# Editing a minibinder against a Nostoc NmrA family protein

The target was an NmrA family NAD(P)-binding protein from Nostoc sp.

Target sequence: MPIAFLRPAWFMENAAWDVAPARECGIIQSFLQPLDKPVPMIATADIGRVASELLQQTWSGRRIVEIEGPQRVTPNDIAKGFSKILGRPVHAEVVPRETWEALFKAQGTADPEPRIRMLDGFNEGWLEFESGESGSIKGEVELETVLKSLVER

Starting binder: FDFDDRYSAEVRRNRDTGTVDIDVYVEDEDDDEELEQARHLLEALKTNLARRGLIIERIRFLSPPPDPPDSTTVIIFFNGFFAELLR

In silico complex, binder last:
Amino acid sequence: MPIAFLRPAWFMENAAWDVAPARECGIIQSFLQPLDKPVPMIATADIGRVASELLQQTWSGRRIVEIEGPQRVTPNDIAKGFSKILGRPVHAEVVPRETWEALFKAQGTADPEPRIRMLDGFNEGWLEFESGESGSIKGEVELETVLKSLVER
Amino acid sequence: FDFDDRYSAEVRRNRDTGTVDIDVYVEDEDDDEELEQARHLLEALKTNLARRGLIIERIRFLSPPPDPPDSTTVIIFFNGFFAELLR
Repeated sequence: MPIAFLRPAWFMENAAWDVAPARECGIIQSFLQPLDKPVPMIATADIGRVASELLQQTWSGRRIVEIEGPQRVTPNDIAKGFSKILGRPVHAEVVPRETWEALFKAQGTADPEPRIRMLDGFNEGWLEFESGESGSIKGEVELETVLKSLVER
Repeated sequence: FDFDDRYSAEVRRNRDTGTVDIDVYVEDEDDDEELEQARHLLEALKTNLARRGLIIERIRFLSPPPDPPDSTTVIIFFNGFFAELLR
């Protein structure tokens, strides 16, 4: 059976939660930290495109496909993007790690450990593509394109 | 623990009919962030499948599926790299 394991980076669309606080308060809260650390990110449009392309291909066996956007993104880049789009100052702020468990449980997450572990992996740098940055497929959709779409909704 | 079983979407094209099934595996249906990520992914899949003339027959939110018929399958993992799932 042809099977592809598609491993996308962090979704750019996760910034949807930042739109209201960026517009209203000029501040976005970031679990990604430090605020100047580049993180692999991808638009869901690029995920959908690659998945749809793979479905029309033929191969034998299993393959791993790792994908990220055209450029890695910092939390500060997201804040700058919102500043440009909204025409007002927007800054990123760190959500202190020690508060995460309580926050996720208060949001209704029964077991926050997998999410915290994922965040630690991104922030500490040990959650990496098996093929490295040079081996990943690069998507086409830029951060600003996604942020504009989120703001205009 | 095993991220694959809890945070994935299986996109399967049936080779006999040419249609597509999408099965989304979520552990916590009350987790708003997981659900929002799934919504964004589903919208992107719908758009791109339609662009290629692929018709979605079914979308389900499920436990792990039965073995598929003759098909081509893409498994998409949410928010992570696969390499750390077995620590």

All structures and effects below are a model's predictions, plausible but never checked by measurement.

## 1. D31Q/L45Q/F77I/F82E

This mutant was disfavored by the calculation, and the starting design remained the parent. No reliable pose emerged. In the parent, binder D31 hydrogen-bonded to target T109 and formed a salt bridge with R115, which neutral glutamine could not replace. Binder L45 grazed target G48 and A51, while binder F77 and F82 rested against target R7. No single edit could be blamed.

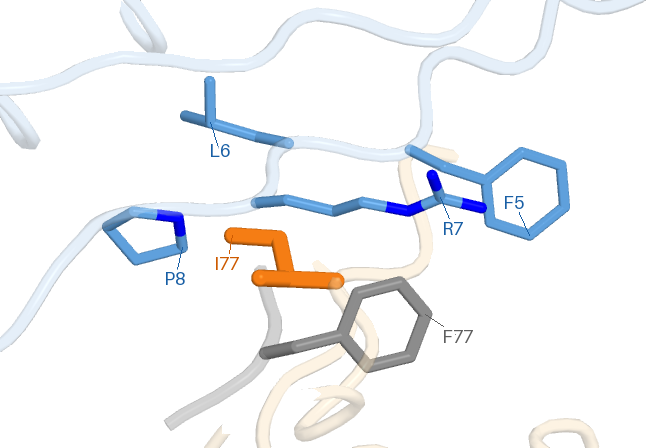
F77I laid onto the parent's pose near target F5, L6, R7 and P8, with the old side chain gray, the new orange and the target blue. Dashes in these pictures mark polar contacts in a single prediction; the text counts only contacts that most of the models share.

## 2. Q37E/N48A

The modelled interface improved greatly, and this mutant became the parent. Binder E37, like the glutamine before it, touched target F11 and hydrogen-bonded to N14. On the same helix, binder N48 had bonded to target A45's backbone and pressed against G48 and R49, whereas alanine touched only G48. A small, helix-favoring residue may have seated better against that glycine, though the edits were not tested separately.

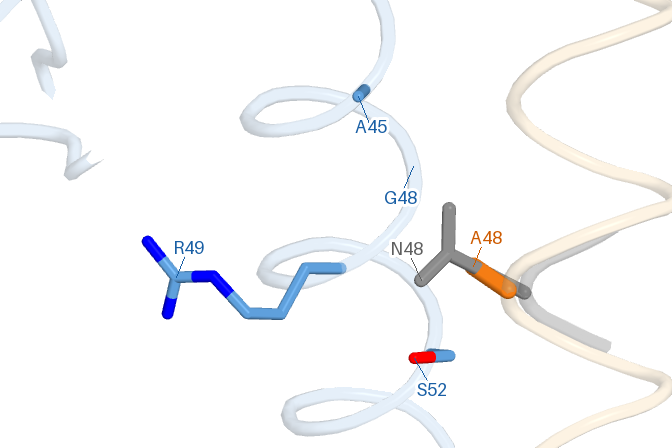
N48A beside target A45, G48, R49 and S52.

## 3. T73Y/N79Y

These edits were expected to hurt and were dropped. At the start of the binder's fourth strand, T73 had made backbone hydrogen bonds with target P2 and A4; tyrosine kept only the pairing with A4. Binder N79's hydrogen bond to target N14 gave way to a glancing contact with M118. Weaker strand pairing may have contributed.

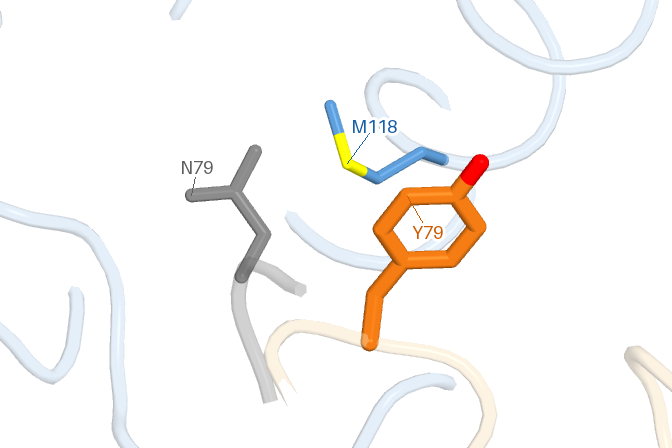
N79Y near target M118, with the old binder laid onto the new pose.

## 4. E43A/R52Q

The mutant was predicted to bind much worse than the parent, which was kept. Binder E43 lost its salt bridge with target R153. Binder R52 had engaged target S52, E53 and Q56, including a salt bridge with E53, while glutamine reached only Q56. Both edits removed charge pairs from the helix, so their shares of the loss were unclear.

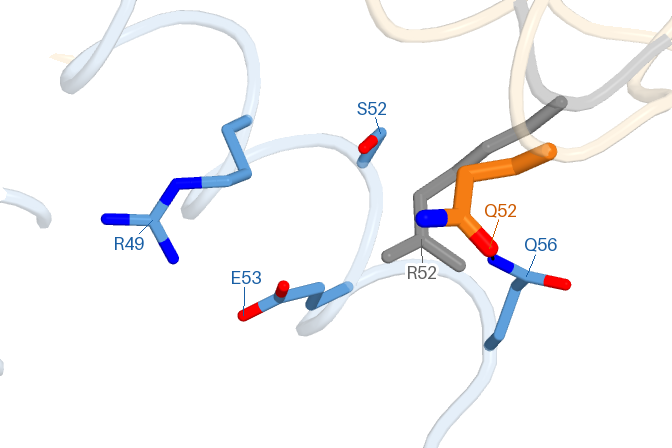
R52Q beside target R49, S52, E53 and Q56.

## 5. R15F/D31E/L41I/L86I

The modelled interface deteriorated sharply, and the pose shifted. Binder E31 kept aspartate's charge but not its salt bridge with target R115. Binder I41 lost leucine's packing against target F11 and I47, perhaps because a beta-branched side chain fitted the helix poorly. Binder positions 15 and 86 traded one faint contact for another, and binder D32, E33 and E36 all left target W17. The parent stayed.

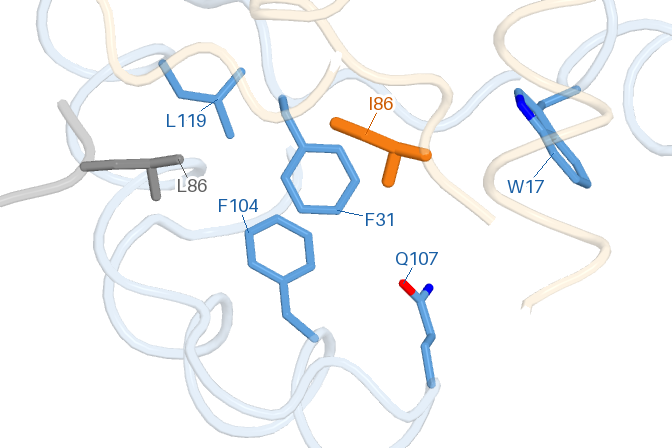
L86I near target W17, F31, F104, Q107 and L119, with the old binder laid onto the new pose.

## 6. R13H/E37D/L54A/L86Y

The calculation strongly disfavored this mutant, and it was discarded. Binder D37 still touched target F11 but, being shorter than glutamate, apparently could not reach N14 for a hydrogen bond. Binder A54 lost leucine's contact with target Q56, and binder Y86 found no stable partner. Binder H13 settled against target L55, without offsetting the losses.

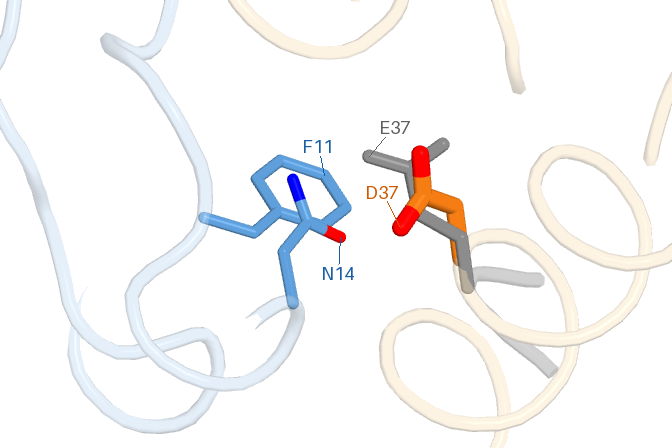
E37D beside target F11 and N14.

## 7. E37D/R52Q

Together these edits were expected to hurt badly, so the parent was retained. No dependable pose was found. They shortened the binder side chains that had bonded to target N14 and to target S52, E53 and Q56. Each had already appeared in a poor mutant, but neither had been tested alone.

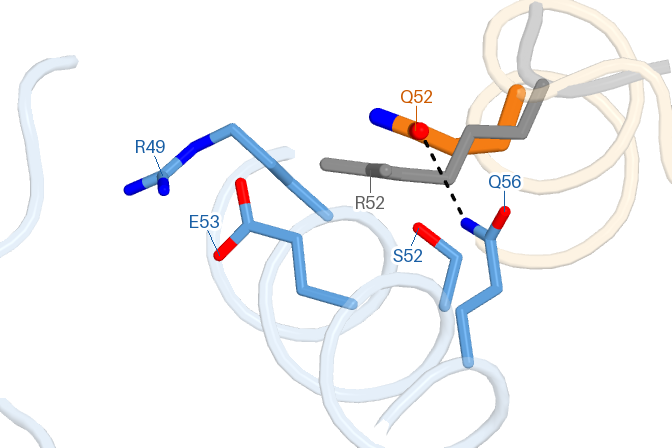
R52Q near target R49, S52, E53 and Q56.

## 8. D70G/F81Y

Predicted binding was essentially unchanged, and the parent stayed. Binder G70 gave up aspartate's contact with target M1. Binder F81 had brushed target P8, A9, F122 and F129; tyrosine brushed P114, R115 and M118 instead. Elsewhere, binder D4 gained a salt bridge with target R7. The edited loop positions seemed to contribute little.

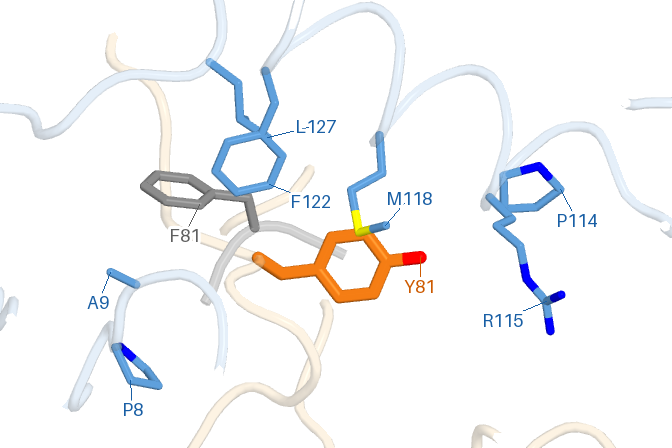
F81Y among target P8, A9, P114, R115, M118, F122 and L127.

## 9. E33Q/A44L/D70E/R87T

This mutant was predicted to bind far worse and was set aside. It had no trustworthy pose. Binder E33 had lain against target W17 and paired with R115, and glutamine removed the charge without adding a larger packing surface. Binder A44 had sat against target T44, where leucine may have been too bulky. Binder D70 had touched target M1, while binder R87 had no stable contact.

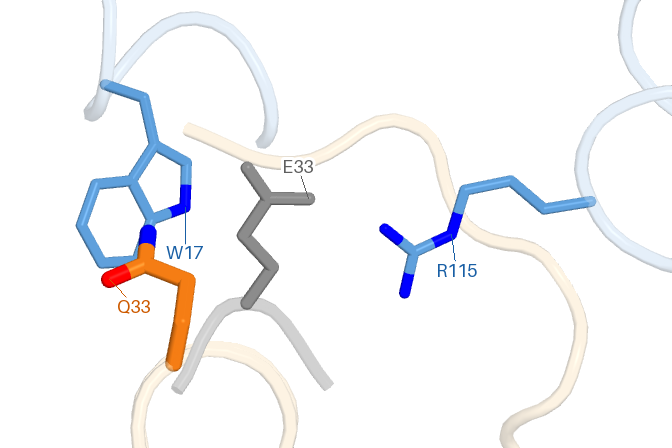
E33Q laid onto the parent's pose near target W17 and R115.

## 10. E33F/H40F/F78P/F82R

The calculation favored this mutant, which became the parent. Binder F33 gave up the salt bridge with target R115 but packed against W10, N14, W17 and R115. Binder F40 lost histidine's hydrogen bond to target R153 and spread across E13, A16, L150 and R153. Nonpolar rings plausibly suited these tryptophan and arginine surfaces. Binder P78 gained contact with target F11, binder R82 grazed target E130, and binder E36 formed a salt bridge with target R153. The benefit could not be divided among the edits.

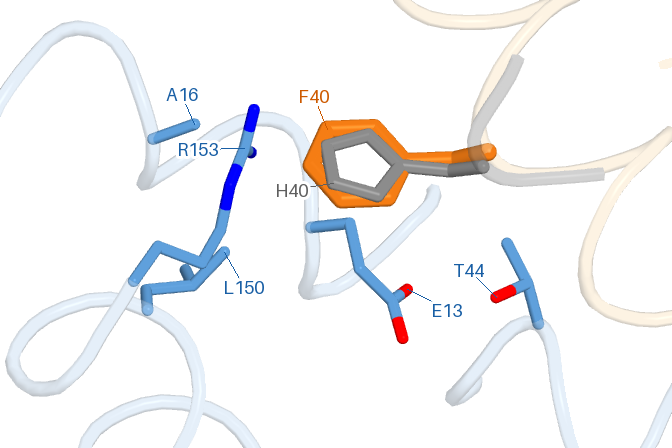
H40F among target E13, A16, T44, L150 and R153.

## 11. F77I/N79L

The modelled interface improved, and both edits were carried forward. Binder I77 kept the contact with target F5 and the backbone pairing with L6, and added packing and a hydrogen bond to R7. Binder N79 had touched target M118 and F122; leucine lay against F122 and F129 and paired its backbone with P8. Strand-favoring isoleucine and nonpolar leucine may together have extended the pairing, suggesting that the first mutant's loss arose from its other edits or its different background.

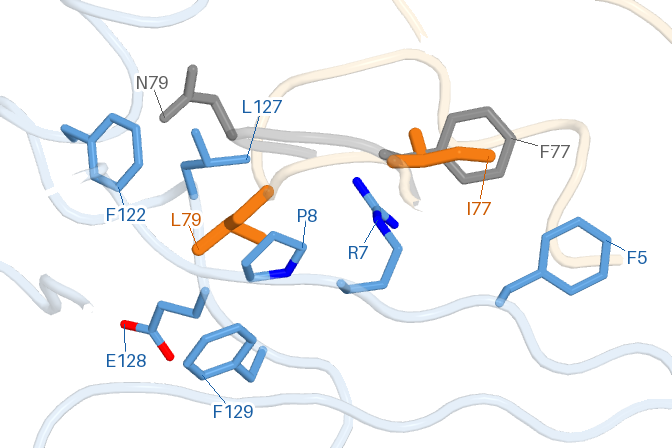
N79L and F77I beside target F5, R7, P8, F122, L127, E128 and F129.

## 12. D32V/I75V

The calculation was indifferent to this pair, leaving the parent in place. Binder V32 touched target W17 as aspartate had. Binder V75 preserved isoleucine's packing on target I3 and F5 and its backbone bonds with A4 and L6. Either beta-branched residue appeared to suit this strand position.

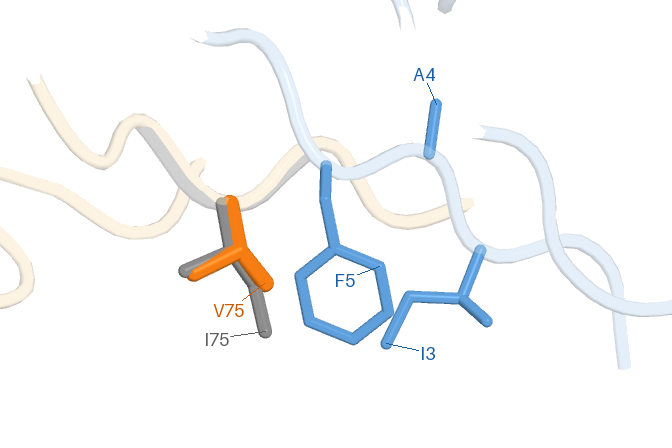
I75V beside target I3, A4 and F5.

## 13. F33E/E37Q/I77F/P78T

A steep deterioration of the modelled interface ruled this mutant out. Binder E33 regained the salt bridge with target R115, and binder Q37 kept glutamate's contacts. However, binder F77 lost its hold on target R7, and binder T78 lost proline's contacts with target R7, P8 and F11. Binder L79 also stopped pairing with target P8, suggesting that the end of the strand had loosened.

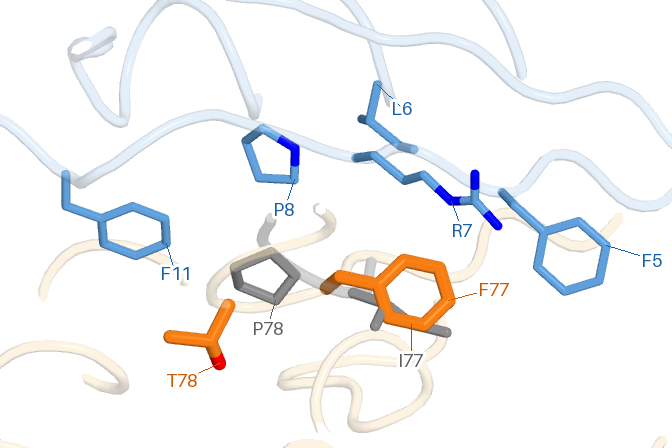
I77F and P78T beside target F5, L6, R7, P8 and F11.

## 14. A48L/I77V

These edits were expected to hurt considerably and were not kept. Binder L48 touched target R49 as well as G48, much as the original asparagine had, and its bulk may have held the helix away. Binder V77 retained its backbone hydrogen bonds but no longer packed against target F5 and R7, so it was probably too short.

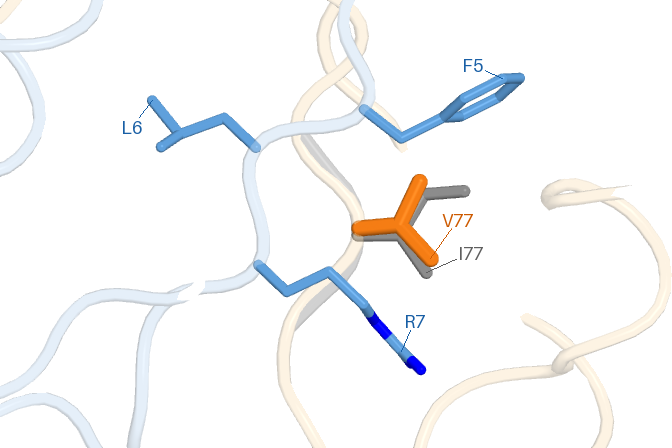
I77V beside target F5, L6 and R7.

## 15. R52N/L86F

The mutant was predicted to bind about as well as the parent, which stayed. Binder N52 lost the salt bridge with target E53 but still touched S52 and hydrogen-bonded to Q56. Binder F86 kept leucine's contacts with target R7 and I64 but lost F5. The salt bridge thus looked dispensable here, and its loss alone was a doubtful explanation for the R52Q mutants.

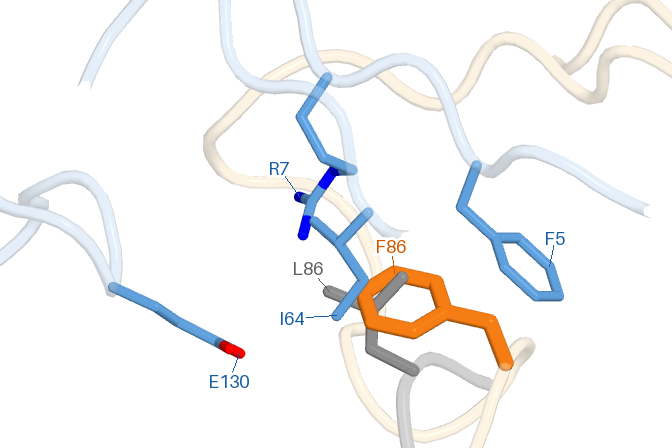
L86F near target F5, R7, I64 and E130.

## 16. D31L/E37D/L54F/P69A

This mutant was heavily disfavored by the calculation and was discarded. Binder L31 only skimmed target G108 and T109, losing aspartate's bonds to T109 and R115. Binder D37 again missed target N14, and binder E36 left target W17 and R153. Binder F54 added contact with target L55, while binder A69 grazed target M1 as proline had. The lost polar contacts probably outweighed the extra packing.

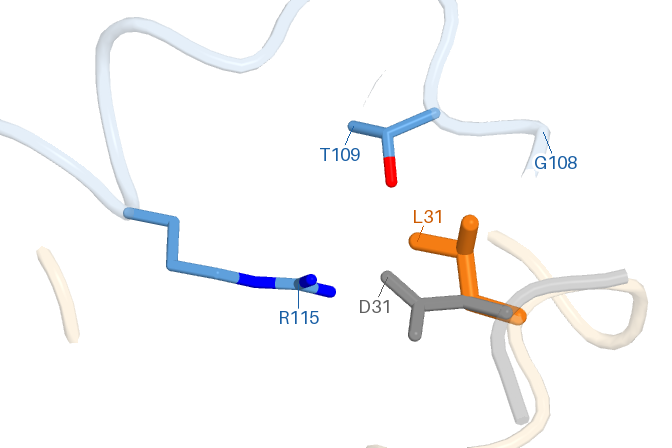
D31L beside target G108, T109 and R115.

## What the predictions favored

The best design was mutant 11, predicted to bind far better than the start. It carried E33F/Q37E/H40F/N48A/F77I/F78P/N79L/F82R.

Final binder: FDFDDRYSAEVRRNRDTGTVDIDVYVEDEDDDFELEEARFLLEALKTALARRGLIIERIRFLSPPPDPPDSTTVIIIPLGFRAELLR

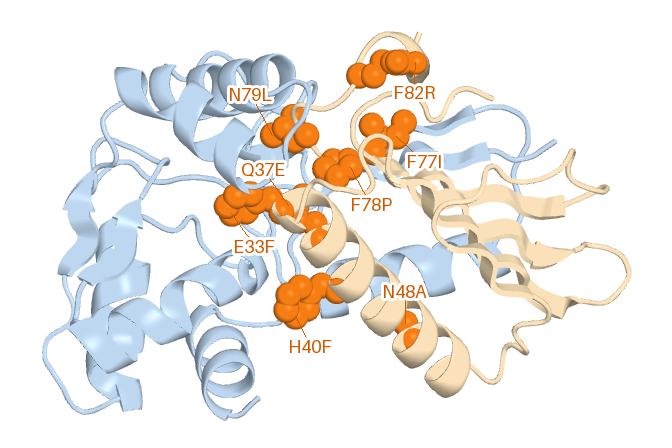
The final complex, with the target pale blue, the binder pale orange and side chains differing from the start as orange spheres.

The predictions favored a binder strand, residues 73–77, paired with the target's N-terminal strand and continuing through P78 and L79 to target P8. Nonpolar side chains suited it: isoleucine or valine at 75, isoleucine at 77, and leucine at 79 against target F122 and F129.

On the binder's helix, they favored phenylalanine at 33 against target W17 and R115, and at 40 against target A16, L150 and R153. Glutamate at 37 reached target N14, leucine at 41 covered target F11 and I47, and alanines fitted at 44 and 48. Just before the helix, D31 anchored target T109 and R115. Binder position 52 accepted arginine or asparagine.

Since every mutant combined edits, the warnings were tentative. The predictions argued against replacing binder D31, shortening E37 or I77, enlarging A44 or A48, and placing glutamine at 52.